User: The surface this minibinder covers is a patch of strands and loops on a gamma-glutamylcyclotransferase family protein from Paenisporosarcina.

Target sequence: MNLFVYGTLLRGESNHHVMDGATLLYTGGMLQAKMYDTGKGYPAIELSMGSTIVGDIYEIPDHMWLNLDDLEGYTGNPTTDLYSREFVKVQTLDGLVEAVVYTVCDESMKLYEIPSGDWTNYRQSK

Starting binder: SEEKKEKREEKRSTYDHTARRIKMLNLMIAEYEKGGGSEEDKKIIEELKKQAQELQAIVKELQQ

Predicted complex (target, then binder):
């Protein structure tokens, strides 16, 4: 199963080491979503037509999903979860690629919109 | 020098990254244009075109 990553799991970001054992399929894929700065050193997104974000696509071995869910605060309970899981189609230069993405569940995480949708560029420009 | 080489590589990397985003935006727009032409789709197309125009301006500045 594929994962679209857009924040701290990206290459050069603080949690990238969690991706050890996954296979990078595409760099620089594009998804329609709004990106927010949570004010806590990581982003969150909300699926939204007309806005775009950029990220990478990984193939995730089945055994890695529990660790990813723990990192993202996903249990399947929307009352307590930080992020939800969504199935999406990511735009690449080679076409649409199906993936999972973690989206915002806790509305308090939507502190400041990042209009560029590019977390690494935004973080480096602060 | 290493410093000059690194700056040229960063500028070329930014150009390549931005050009790829423009191409992907155009692919998204083309897919919407195949649809039934709803008012919602027309607004989405307009927003994606605006983003492409903004990125094209960045590409133009990088070529100077």
């Amino acid at each position: 199963m594929n994962l679209f990553v857009y924040g701290t799991l990206l290459r050069g970001e603080s949690n990238h080491h969690v991706m050890d054992g996954a296979t990078l399929l595409y760099t620089g894929g594009m998804l329609q979503a709004k990106m927010y700065d949570t004010g806590k050193g990581y982003p969150a997104i909300e699926l939204s037509m007309g806005s775009t974000i950029v990220g990478d696509i990984y193939e995730i071995p089945d055994h890695m999903w529990l660790n990813l869910d723990d990192l993202e605060g996903y249990t399947g309970n929307p009352t307590t979860d930080l992020y939800s899981r969504e199935f999406v189609k990511v735009q690449t230069l080679d076409g649409l690629v199906e993936a999972v993405v973690y989206t915002v569940c806790d509305e308090s995480m939507k502190l400041y919109e990042i209009p560029s949708g590019d977390w690494t560029n935004y973080r480096q420009s602060k | 020098s290493e410093e000059k080489k690194e700056k040229r590589e960063e500028k070329r990397s930014t150009y390549d990254h931005t050009a790829r985003r423009i191409k992907m935006l155009n692919l998204m727009i083309a897919e919407y244009e195949k649809g039934g032409g709803s008012e919602e789709d027309k607004k989405i197309i307009e927003e994606l075109k605006k983003q492409a125009q903004e990125l094209q301006a960045i590409v133009k500045e990088l070529q100077q």

How do they fit together?

Reply: The binder's first helix crosses target M30, Q32 and the Q91 to L93 stretch, while its second lies against the target loop at M49 and G50. Every structure and effect on binding here is computed, not measured.

User: Determine whether predicted binding rises after T14K/L25F. In the first helix, T14 has no steady contact and L25 packs against target M30.

Reply: No, it falls sharply, and no reliable pose emerges. The larger ring may crowd its surroundings, but the two replacements can't be separated here.

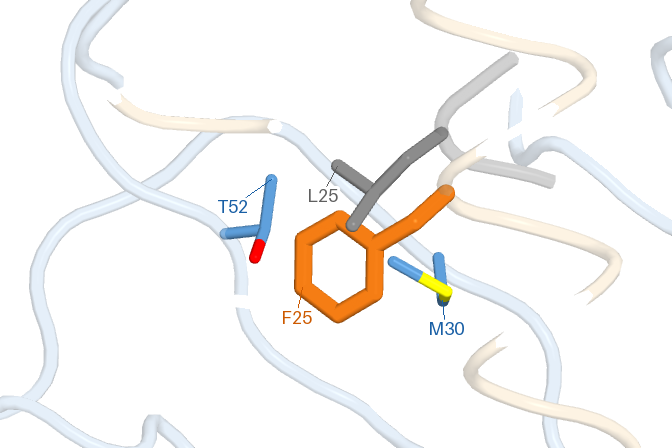
L25F beside target M30 and T52, with the old side chain gray, the new one orange and target residues blue. Only one of the repeated predictions is pictured each time, with dashes for its possible hydrogen bonds; the description keeps to bonds found in a majority of the models.

User: Does L27V/I44G improve modelled binding, or is it a liability? L27 grazes target Q91 to L93, and I44, in the second helix, rests on target M49.

Reply: It's a liability. V27 packs against target Q91 and binder Y32 against target Q32, but G44 only brushes target G50, and binder Q51 loses its hydrogen bond to that residue's backbone. Glycine, which lacks a side chain and favors helices poorly, may loosen this edge.

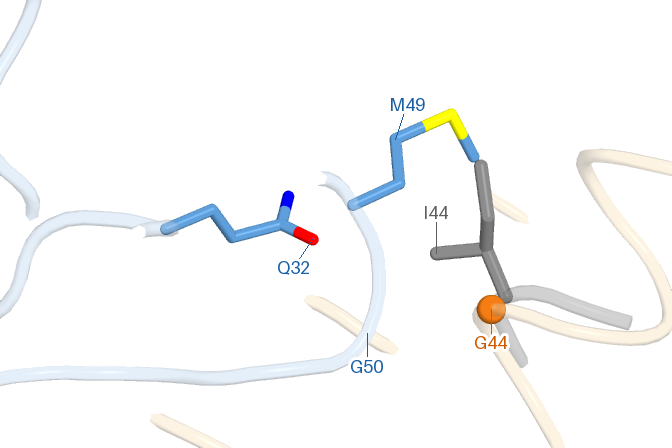
I44G with target Q32, M49 and G50.

User: Real talk, is R21F/E47R bad news for predicted binding? R21 lies against target M30 and V54 and hydrogen-bonds to the target's S116 backbone. E47 rests on target G50.

Reply: Yes, it suffers badly, and the placement is uncertain. Phenylalanine can't supply arginine's hydrogen bond, though reversing the charge at 47 may also matter.

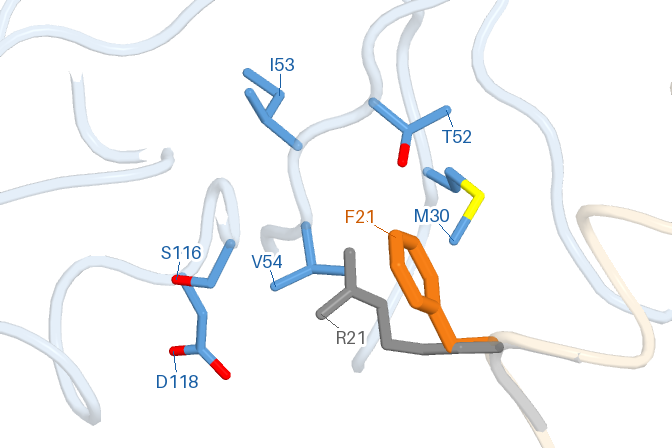
R21F laid onto the earlier pose, near target M30, V54 and S116.

User: I'm tempted to drop R21K, which changes that same arginine alone. Would I miss a better predicted binder?

Reply: No, drop it; modelled binding declines steeply, with no dependable pose. Lysine keeps the positive charge, so arginine's reach and flat, hydrogen-bonding tip probably matter.

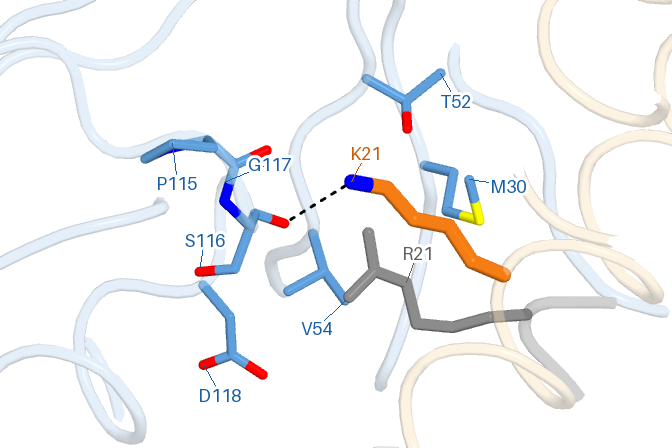
R21K near target M30, V54 and S116.

User: Determine whether computed binding rises after R21I/L27T/Y32N/I44L. R21, L27 and I44 have the contacts already described, and Y32 hydrogen-bonds to target Q32.

Reply: No, it falls a long way, and the model can't settle on a complex. Losing R21 could be enough, but the other replacements may contribute.

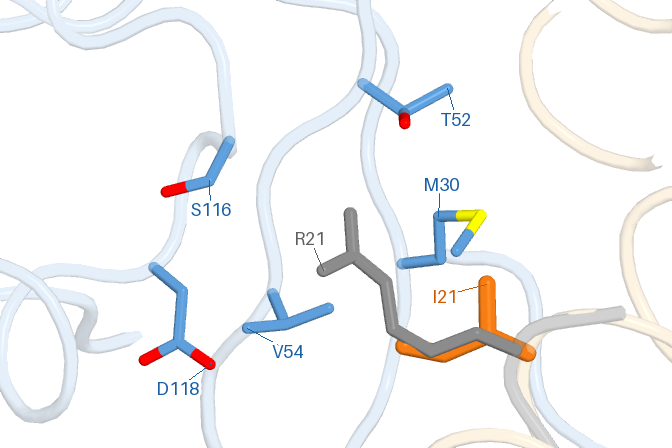
R21I laid onto the earlier pose, near target M30, V54 and S116.

User: Does L25Y/Y32H improve predicted binding, or is it a liability? It alters the leucine on target M30 and the tyrosine bonded to target Q32.

Reply: It's a serious liability, leaving no trustworthy pose. Tyrosine may fit poorly at 25, or the shorter histidine may miss its partner.

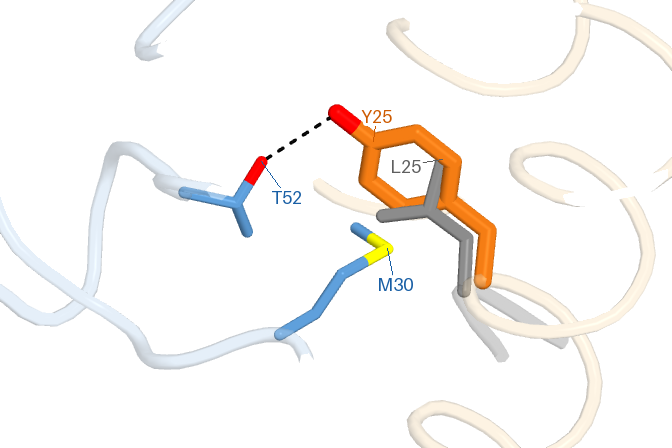
L25Y beside target M30 and T52.

User: Real talk, is R21Y/E47L bad news in the model? These positions meet target M30, V54 and S116, and target G50, respectively.

Reply: Yes, predicted binding suffers heavily and the docking is unresolved. Tyrosine can donate a hydrogen bond, but probably not with arginine's geometry. The effect of L47 is unknown.

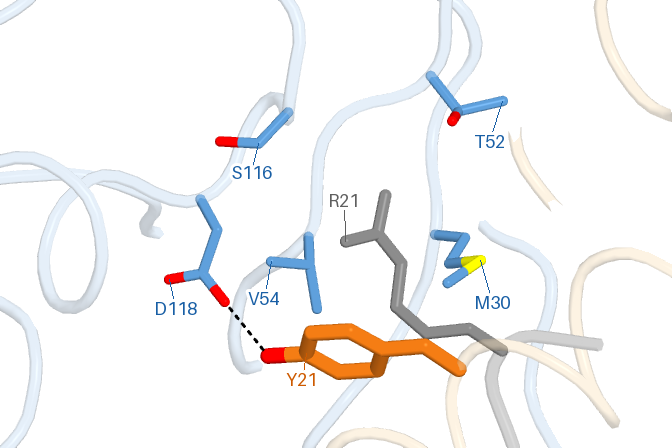
R21Y near target M30, V54 and S116.

User: I'm tempted to drop E31D/E47S. E31 has no lasting contact, and E47 lies on target G50. Would I miss a better predicted binder?

Reply: Yes, keep it; it is predicted to bind better and becomes the working design. D31 skims target Q91, while S47 still packs against target G50 and now hydrogen-bonds to its backbone. A short hydroxyl side chain plausibly suits the exposed backbone at a glycine, though neither replacement is tested alone.

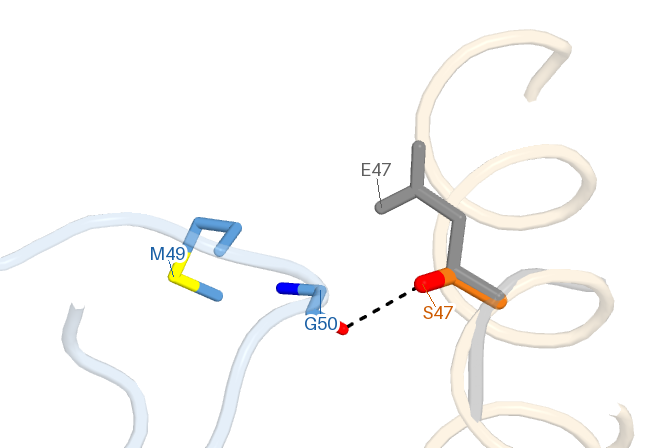
E47S beside target M49 and G50.

User: Determine whether predicted binding rises after L25F alone. The leucine still rests on target M30.

Reply: No, it falls sharply, without a credible pose. In this background the ring by itself is enough to do harm, perhaps because its neighbors can't accommodate it.

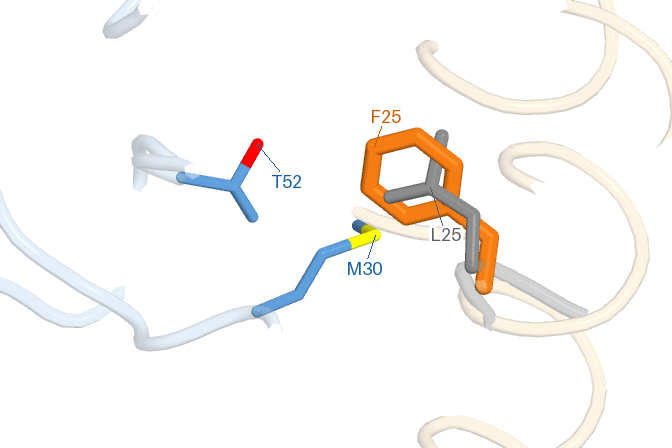
L25F with target M30 and T52.

User: Does M24L/L48F improve modelled binding, or is it a liability? M24 nestles among target G29, M30, Q91, T92 and L93. In the second helix, L48 now only grazes target Q32, G50 and T52.

Reply: It improves predicted binding, and both replacements join the working design. L24 keeps methionine's partners, and F48 packs against the residues leucine grazed. Binder R20 also gains target G28, and binder I44 gains target G50. The ring probably fills spare room, though L24 may share the credit.

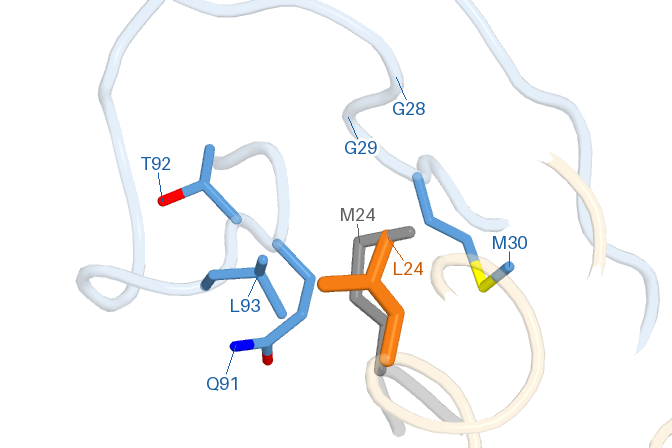
M24L among target G29, M30, Q91, T92 and L93.

User: Real talk, is E3S/T18S/L25F/L55Q bad news for computed binding? Of these, only L25 steadily touches the target, at M30.

Reply: No, good news: computed binding rises, making this the working design. F25 packs against target M30 and T52, while the other new residues make no steady contact. Binder R20 reaches target T27 and binder Q51 bonds to the target's T52 backbone, although binder M28 leaves target M30. The ring's fit seems to depend on context: L24, F48 or the accompanying replacements may make room for it.

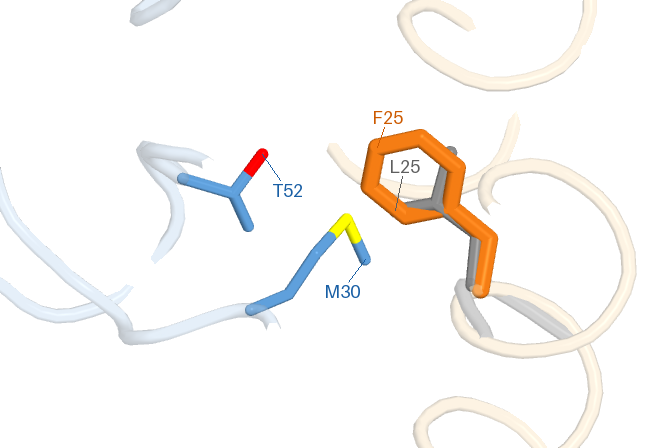
L25F next to target M30 and T52.

User: I'm tempted to drop L24E/Y32H. L24 sits between target M30 and the Q91 to L93 stretch. Y32 bonds to target Q32 and now leans on target M49. Would I miss a better predicted binder?

Reply: No, drop it; modelled binding declines steeply. The binder takes a different pose, where neither new residue holds a contact. Burying a charge in that largely nonpolar site is probably costly, and H32 may add to the loss.

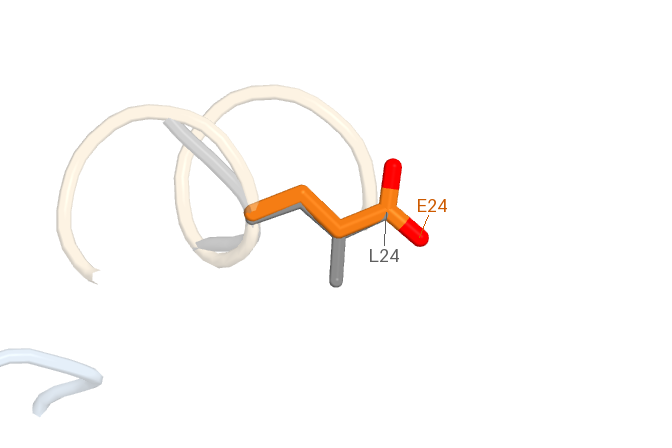
L24E, with the old binder laid onto the new pose and no target residue close enough to draw.

User: Determine whether predicted binding rises after D31L/Y32A/F48Y/Q51E. D31 skims target Q91, Y32 meets target Q32 and M49, F48 covers target Q32, G50 and T52, and Q51 hydrogen-bonds to target G50 and T52.

Reply: No, it falls far, and no convincing complex forms. Alanine removes the ring at 32, tyrosine adds a hydroxyl at a packed site, and glutamate lacks glutamine's hydrogen-bond donor. Any of these, or L31, could be responsible.

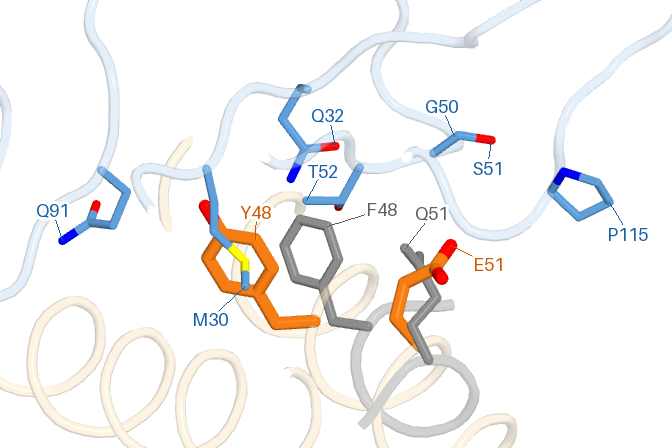
F48Y and Q51E near target Q32, G50 and T52.

User: Does R21E/F25W improve computed binding, or is it a liability? Both old residues pack against target M30. R21 now hydrogen-bonds to target T52 as well as S116, and F25 also rests on target T52.

Reply: It's a major liability, with no firm pose. Glutamate can't donate arginine's hydrogen bonds and may be repelled by nearby target D118. Tryptophan may also be too large.

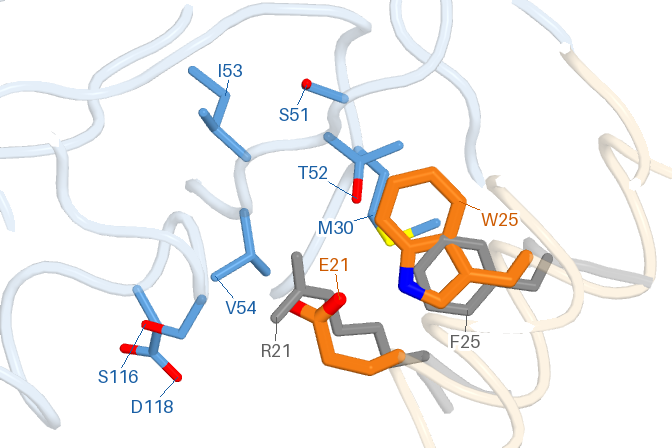
R21E and F25W laid onto the earlier pose, near target M30, T52, S116 and D118.

User: Real talk, is T14K alone bad news for predicted binding? T14 still has no stable target contact.

Reply: No, good news: predicted binding rises, and K14 enters the working design. It makes no steady contact either, so contacts don't explain the gain. Lysine's greater preference for helices is one possibility.

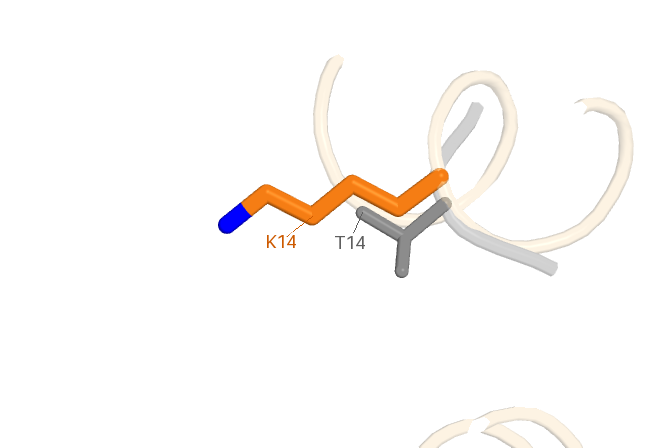
T14K, with no target residue close enough to draw.

User: I'm tempted to drop K7R/F25H. K7 has no regular partner, and F25 covers target M30 and T52. Would I miss a better predicted binder?

Reply: No, drop it; computed binding declines. R7 gains no partner. H25 keeps the packing and adds a hydrogen bond to target T52, but binder R21 loses target M30. The more polar ring may suit methionine less well, despite the extra bond.

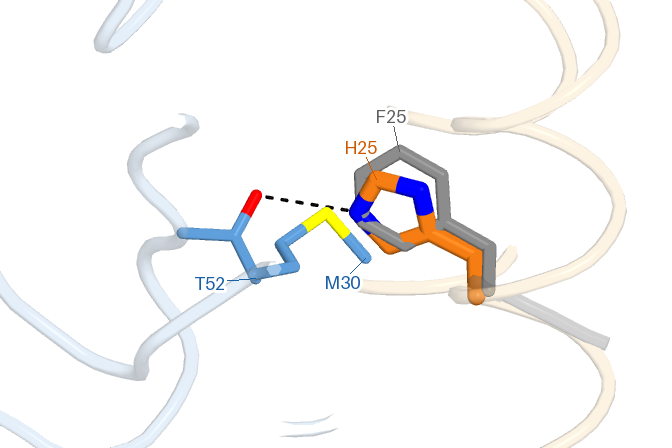
F25H beside target M30 and T52.

User: Determine whether modelled binding rises after K23I/M28S. In the first helix, K23 lies along target L93, and M28 against target Q32 and Q91.

Reply: No, it falls drastically, leaving the pose in doubt. Serine probably gives up methionine's packing, though I23 could also hurt.

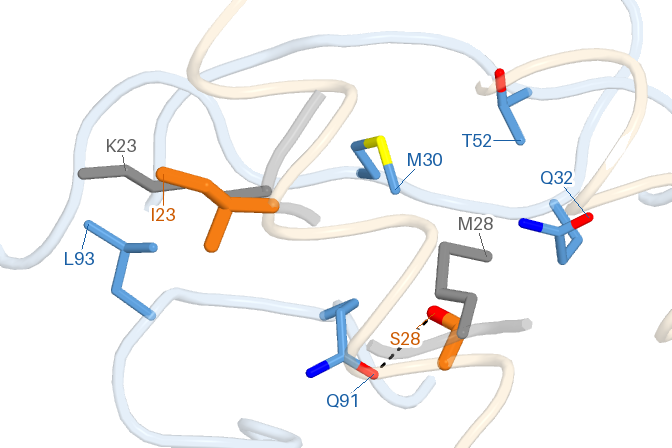
M28S and K23I near target Q32, Q91 and L93.

User: Does M28Q improve predicted binding, or is it a liability? It changes only that methionine on target Q32 and Q91.

Reply: It's a severe liability, with no reliable placement. Glutamine is close to methionine in size, so the site seems to need a nonpolar side chain, even against polar partners.

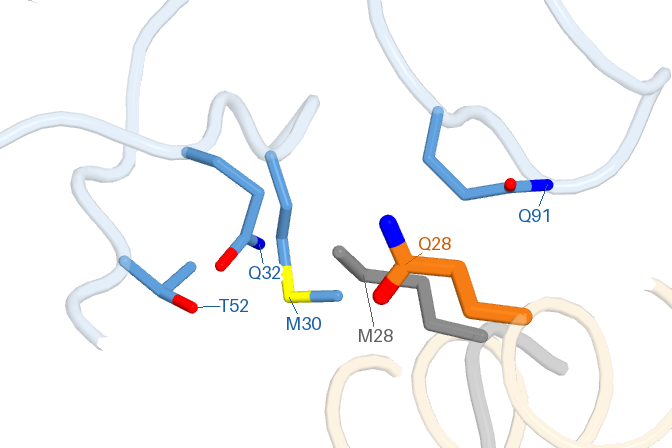
M28Q near target Q32 and Q91.

User: Which design comes out best, and what does this target want?

Reply: The best is the working design carrying E3S/T14K/T18S/M24L/L25F/E31D/E47S/L48F/L55Q. It is predicted to bind far better than the start, with a confidently modelled interface.

Final binder: SESKKEKREEKRSKYDHSARRIKLFNLMIADYEKGGGSEEDKKIIESFKKQAQEQQAIVKELQQ

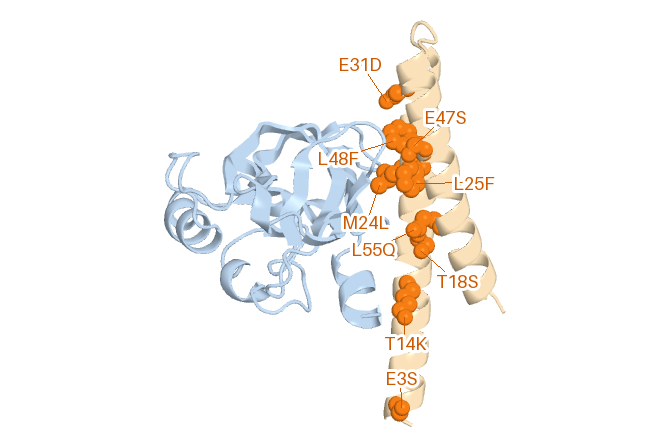
The final complex, with the target pale blue, the binder pale orange and side chains that differ from the start as orange spheres.

The predictions favor a nonpolar center on the binder: L24 between target M30 and L93, M28 on target Q32 and Q91, and F48 over target Q32, G50 and T52. F25 suits target M30 and T52, but only alongside the other replacements.

Around that center, they favor well-placed hydrogen bonds. Binder R21 reaches target T52 and S116, and every variant replacing it fares far worse. Binder Y32 meets target Q32, binder S47 and Q51 hold the target's G50 backbone, and binder H17, never varied, bonds to target D118. Lysine is preferred to threonine at binder position 14, despite making no steady contact.

The clearest things to avoid are lysine at binder position 21 and glutamine at 28. On weaker evidence from combined replacements, the predictions also disfavor a charge at 24, histidine at 25, glycine at 44 and losing the tyrosine at 32.